An acidic protein surface poses an awkward problem: its carboxylates are comfortable in water, and a binder must compensate for any water it displaces. This site, on a NUDIX hydrolase from a Gammaproteobacteria bacterium, mixed many such groups with a few basic and nonpolar side chains. All structures and binding effects described here were predicted by computation, and none was measured.

Target sequence: MSWVPHITVASIIKKNNEYLFVEEYINDKKVLNQPAGHLEEDETLEEGCIRETLEETAYDVEVDYLVGIYQERKKNSLDMWLRFCFKCNILEEHVDRSLDKNILRKLWLPKKELTSSNFLYRSDMVLKCIEDYEKGVKYPKEILKNLLEK

Starting minibinder, 94 residues: QPLDPGLPPAERFELLLRRAREEVERRGKKRYRFSRDEIEAAADYLEERARERGRSPEEARARAEKFRRRMLRYGGNVTPQDFEYFFEAALRRQ

Backbone model:
Amino acid sequence: MSWVPHITVASIIKKNNEYLFVEEYINDKKVLNQPAGHLEEDETLEEGCIRETLEETAYDVEVDYLVGIYQERKKNSLDMWLRFCFKCNILEEHVDRSLDKNILRKLWLPKKELTSSNFLYRSDMVLKCIEDYEKGVKYPKEILKNLLEK
Amino acid sequence: QPLDPGLPPAERFELLLRRAREEVERRGKKRYRFSRDEIEAAADYLEERARERGRSPEEARARAEKFRRRMLRYGGNVTPQDFEYFFEAALRRQ
Repeated sequence: MSWVPHITVASIIKKNNEYLFVEEYINDKKVLNQPAGHLEEDETLEEGCIRETLEETAYDVEVDYLVGIYQERKKNSLDMWLRFCFKCNILEEHVDRSLDKNILRKLWLPKKELTSSNFLYRSDMVLKCIEDYEKGVKYPKEILKNLLEK
Repeated sequence: QPLDPGLPPAERFELLLRRAREEVERRGKKRYRFSRDEIEAAADYLEERARERGRSPEEARARAEKFRRRMLRYGGNVTPQDFEYFFEAALRRQ
């Protein structure tokens, strides 16, 4: 039996000084996260990020840059997570598209509301990546070399 | 295999979609990686469809290029349903 980490992609999307989140149930609790999900077979990290954002928010986006790569182990879990967080820009909203079944809603929150006691977040990484983004942390997406065979 | 360039554009488009649907079903996958040639063929057909619907040559080219760039951002790797959705969205959007 081989061990593998969970490889995920996430998008930071900011408009009008607000950040985009999705809400879902985790263990019977409503939590907020960036649009995010597991990397799937036969896609690049950038492709997966764009796909997850479309599926969970109905936004068509482009990836601007990498904000960070976050390795974490959640409390009460033996699973290791390796998350690639990207800054993305909206190209279009597909208002006639349904969101993924497990997404309760999408919502925009201003920075000042992120630390209020009104919201639970999926993990510590959710606000940490926004903190890094606001500090100006960025890496060219070209550090992610695509050597997948076609 | 390459699409037959002698087929009418509409038939080539339907054929590439049918191939993609059959492949994802056969392999038990959701997505199909449309090749650059398949994307270009669809974009060229989209341009012709836009012209037939009364768009100027300039507008028809812009719509086809929007579709092409979007598909390249996904690496051509989408569900056949989304490929068709993005084609129709580029064709009908204002």

At the start, the binder's Lys29, Arg31, Arg33 and Asn77 met the target's acidic Glu40–Glu43 loop and nearby Glu47. The binder's third helix reached target Ile50, Leu54, Asp60 and Glu92, while its fourth lay against target His94, Asp96 and Arg97. This design served as the first lead.

Trial 1 introduced Arg33Tyr/Arg73Lys, and the predicted interface was far worse than the current lead's. Binder Arg33 had bonded to target Glu47 and the Asp42 backbone, while Arg73, in the third helix, had paired with target Asp60 and rested against Glu62 and Leu91. The variant could not be placed reliably, and neither mutation could be blamed alone.

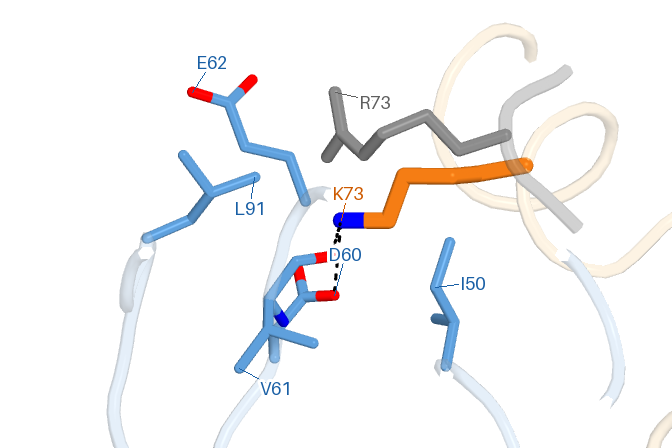
Arg73Lys near target Asp60, Glu62 and Leu91, with the old side chain gray, the new one orange and target residues blue. Throughout, dashed lines are the polar contacts of just the one model drawn; the description keeps to bonds found in a majority of the models.

In trial 2, Asp82Asn/Phe86Tyr, the binder's modelled hold was much weaker. In its fourth helix, Asp82 had formed a salt bridge with target Arg97, and Phe86 had lain against target Leu54 and His94. Removing a charge or burying a hydroxyl could each be costly, but no dependable complex emerged to distinguish them.

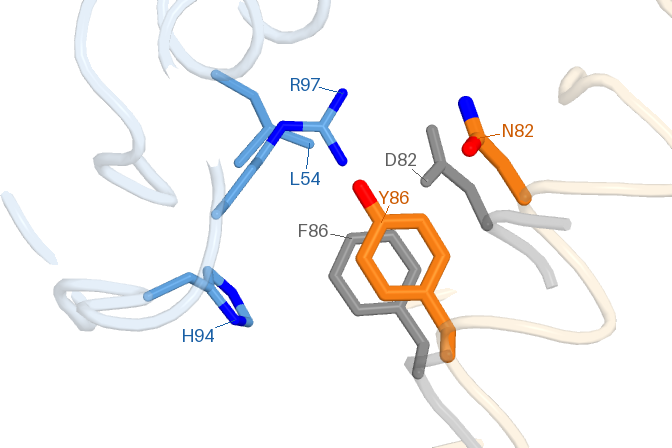
Asp82Asn/Phe86Tyr with target Leu54, His94 and Arg97.

Trial 3, Gly75Ala/Asn77Lys, was predicted to perform worse than the current lead. Binder loop position 75 only grazed target Glu47 with either residue. Lys77 gave up asparagine's hydrogen bond to the target's Asp42 backbone without gaining a salt bridge, and binder Arg33 lost target Glu47. These losses may have outweighed gains elsewhere.

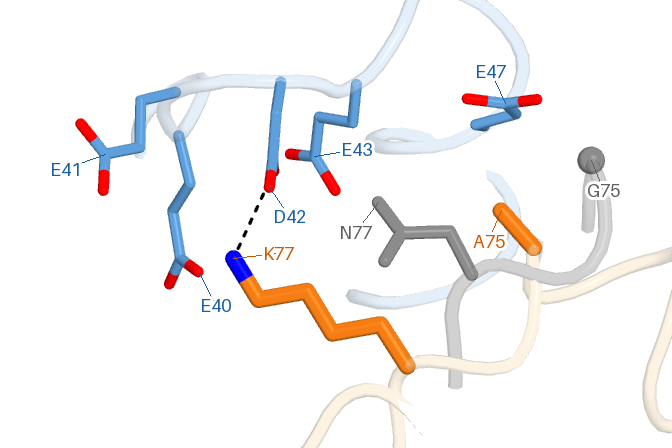
Gly75Ala/Asn77Lys with target Glu40 through Glu43 and Glu47.

For Arg33Glu/Tyr85Asn, in trial 4, the computed interface was far poorer. Binder Glu33 put a negative charge where arginine had paired with target Glu47, and Asn85 removed the tyrosine that had hydrogen-bonded to target His94 and Asp96. Repulsion and lost ring packing were both plausible causes, though the bound arrangement was uncertain.

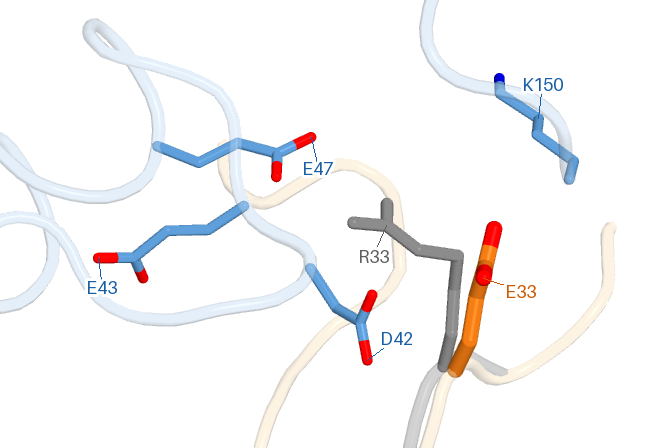
Arg33Glu, overlaid on the earlier design's pose, with target Asp42, Glu43 and Glu47.

With Arg31Lys, in trial 5, the predicted hold weakened. Lysine kept this loop position's salt bridges to target Glu40 and Glu43 and stayed near the like-charged Arg51, but no longer packed against Glu40. Arginine's broad, flat guanidinium group apparently offered something beyond charge.

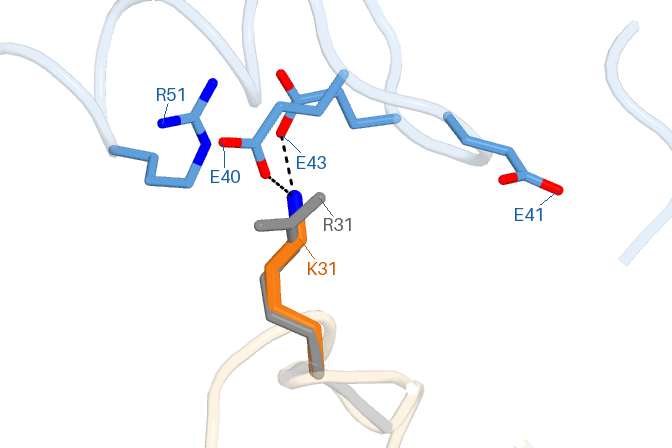
Arg31Lys with target Glu40, Glu43 and Arg51.

Trial 6, Asn77Arg, was expected to perform about on par with the current lead. Arginine traded the hydrogen bond to the target's Asp42 backbone for salt bridges with Glu40 and Glu43, close to the target's positive Arg51. Meanwhile, binder Lys29, Arg31 and Arg33 each lost an acidic partner. Gains and losses seemed to cancel, and the starting design remained the lead.

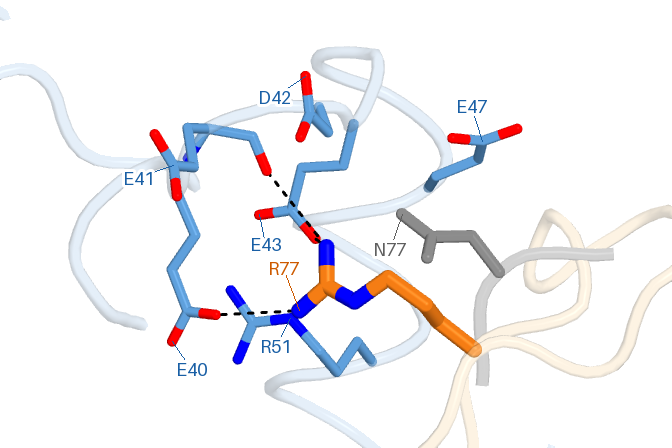
Asn77Arg with target Glu40, Asp42, Glu43 and Arg51.

In trial 7, Arg63Ile gave a better predicted interface and was carried forward. Neither residue at this third-helix position made steady contact with the target, and binder Arg70 and Arg73 actually lost some packing. The contacts did not explain the gain.

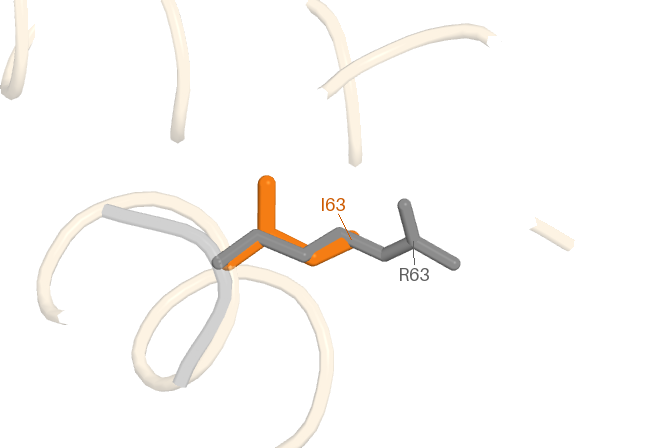
Arg63Ile, with no target residue near enough to be drawn.

In trial 8, Arg73Glu/Asp82Ala, the computed hold was far weaker. Binder Glu73 brought a like charge to the position facing target Asp60, while Ala82 could not pair with target Arg97. Either change might explain why no credible binding mode was found.

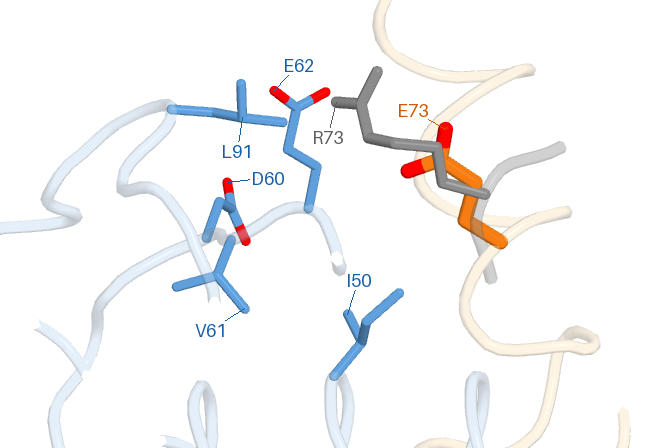
Arg73Glu with target Asp60, Glu62 and Leu91.

Trial 9, Arg31Asp/Arg73Gln, was predicted to fare far worse than the current lead. The binder's charge was reversed opposite target Glu40 and Glu43 and removed opposite Asp60. The variant had no reliable placement, consistent with a need for positive partners at one or both acidic patches.

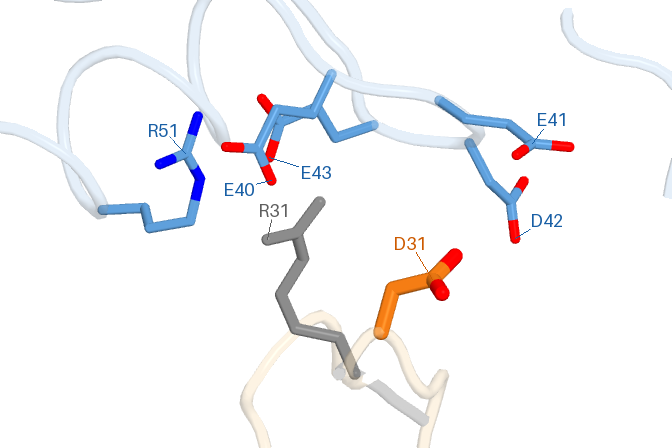
Arg31Asp, overlaid on the earlier design's pose, with target Glu40, Glu43 and Arg51.

For Arg93Lys, in trial 10, the modelled interface was about equal to the current lead's. Near the binder's C-terminus, arginine had only brushed target Glu92 in that lead, whereas lysine packed against it and formed a salt bridge. Such a pair may barely repay the cost of shedding water, and the mutation was not kept.

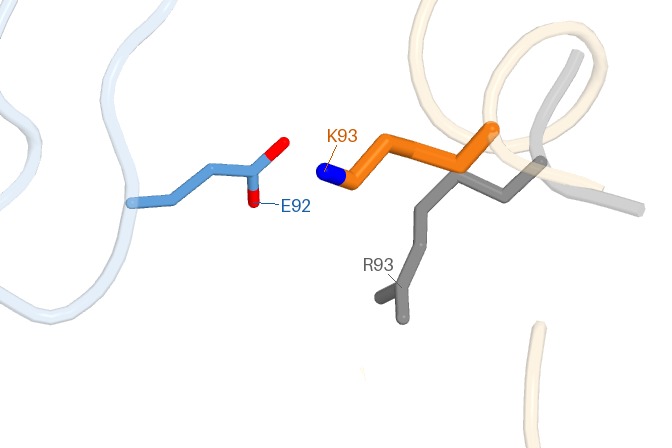
Arg93Lys with target Glu92.

With Arg33Lys, in trial 11, the binder's predicted grip was weaker. Lysine preserved the hydrogen bond to the target's Asp42 backbone but lost the salt bridge to Glu47, and binder Asn77 also let go of target Asp42. The longer, forked arginine seemed better able to serve both partners at once.

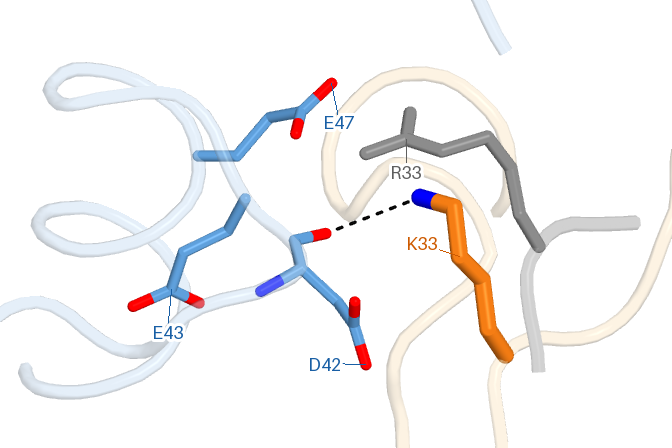
Arg33Lys with target Asp42, Glu43 and Glu47.

Trial 12, Tyr74Arg/Tyr85Trp, was predicted to outperform the current lead, and both mutations were kept. In the third helix, Arg74 stayed against target Ile50, gave up Leu54 and turned a hydrogen bond with Asp60 into a salt bridge. In the fourth, Trp85 lost tyrosine's hydrogen bonds but spread its larger ring over target His94 and Arg97. Better charge pairing, broader packing or both could have been responsible.

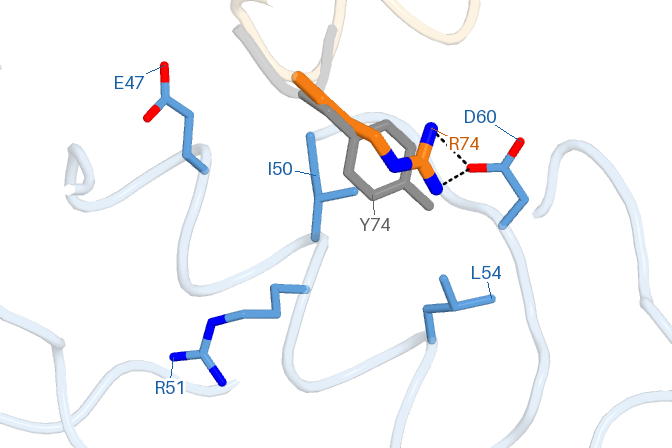
Tyr74Arg with target Ile50, Leu54 and Asp60.

In trial 13, Lys29His/Arg33Asn, the computed interface was far worse than the current lead's. Binder His29 lost the salt bridge to target Glu41, and Asn33 lost the bonds to target Glu47 and the Asp42 backbone. Both shorter, largely neutral side chains merely skimmed the acidic loop, suggesting a lack of reach and charge, though their effects were not separated.

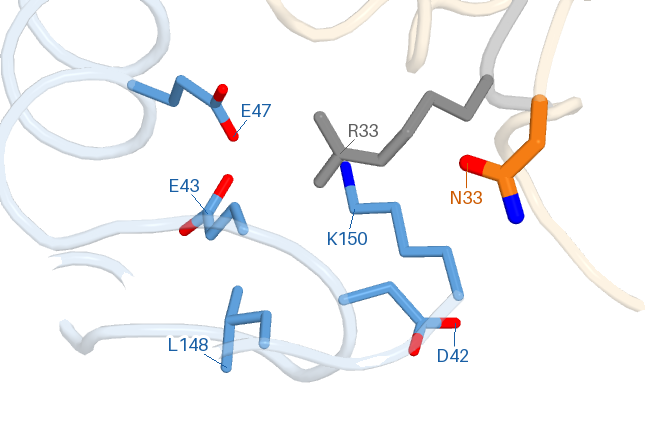
Arg33Asn with target Asp42, Glu47 and Lys150.

With Phe86Pro, in trial 14, the modelled hold fell sharply. Proline removed the ring that had covered target Leu54 and His94 and, lacking a backbone NH, may also have distorted the binder's fourth helix. No trustworthy complex was obtained to show which mattered more.

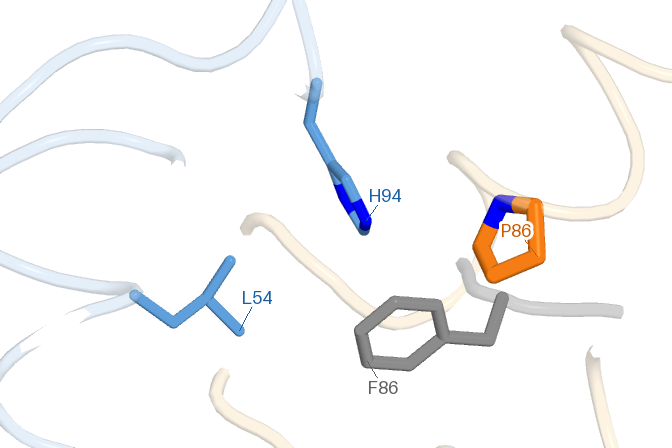
Phe86Pro with target Leu54 and His94.

Trial 15, Leu16Ala/Arg70Met, was expected to perform better than the current lead, and both mutations were retained. Binder position 16, in the first helix, had no steady target contact before or after. In the third helix, Met70 gave up salt bridges to target Asp60 and Glu92, and elsewhere binder Phe86 lost target His94. These contacts did not account for the improvement, and neither mutation was tested alone.

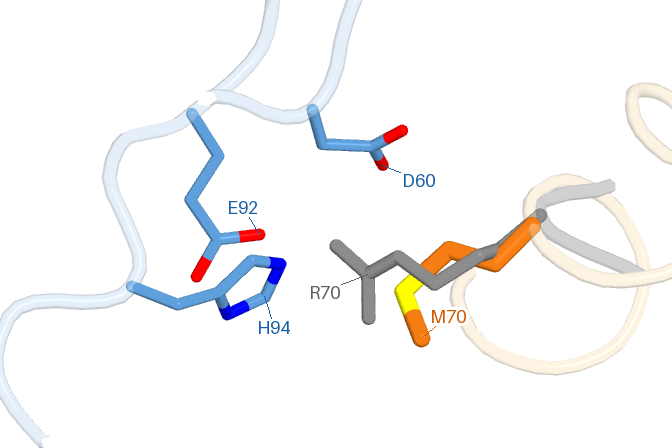
Arg70Met with target Asp60, Glu92 and His94.

The best design overall carried Leu16Ala/Arg63Ile/Arg70Met/Tyr74Arg/Tyr85Trp. Its interface was confidently modelled and predicted to be far better than the starting one.

Final sequence: QPLDPGLPPAERFELALRRAREEVERRGKKRYRFSRDEIEAAADYLEERARERGRSPEEARAIAEKFRRMMLRRGGNVTPQDFEWFFEAALRRQ

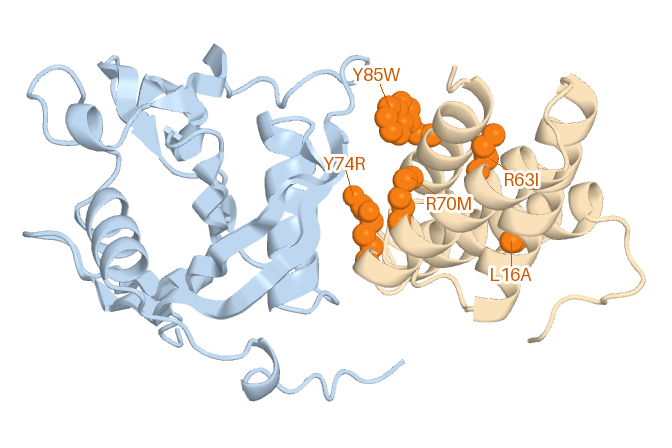
The whole final complex, with the target pale blue, the binder pale orange and side chains that differ from the start as orange spheres.

For this target, the predictions favored positive side chains with enough reach to meet its carboxylates. At the acidic loop and Glu47, that meant arginine at binder positions 31 and 33, where even lysine fell short, supported by Lys29, Lys30 and a hydrogen-bonding Asn77. Around target Asp60, the best design used Arg73 and Arg74 to combine salt bridges with nonpolar packing, while binder Lys66 paired with target Glu92. The fourth helix supplied different chemistry: acidic Asp82 for target Arg97, aromatic Trp85 for target His94 and Arg97, and Phe86 for target Leu54.

The predictions disfavored proline at binder position 86 and variants with acidic or neutral residues at 31, 33 or 73, or without the acid at 82, although those charge changes were only tried alongside other mutations. Nor did they reward every salt bridge: new ones at binder positions 77 and 93 brought no clear gain, and those at position 70 appeared dispensable.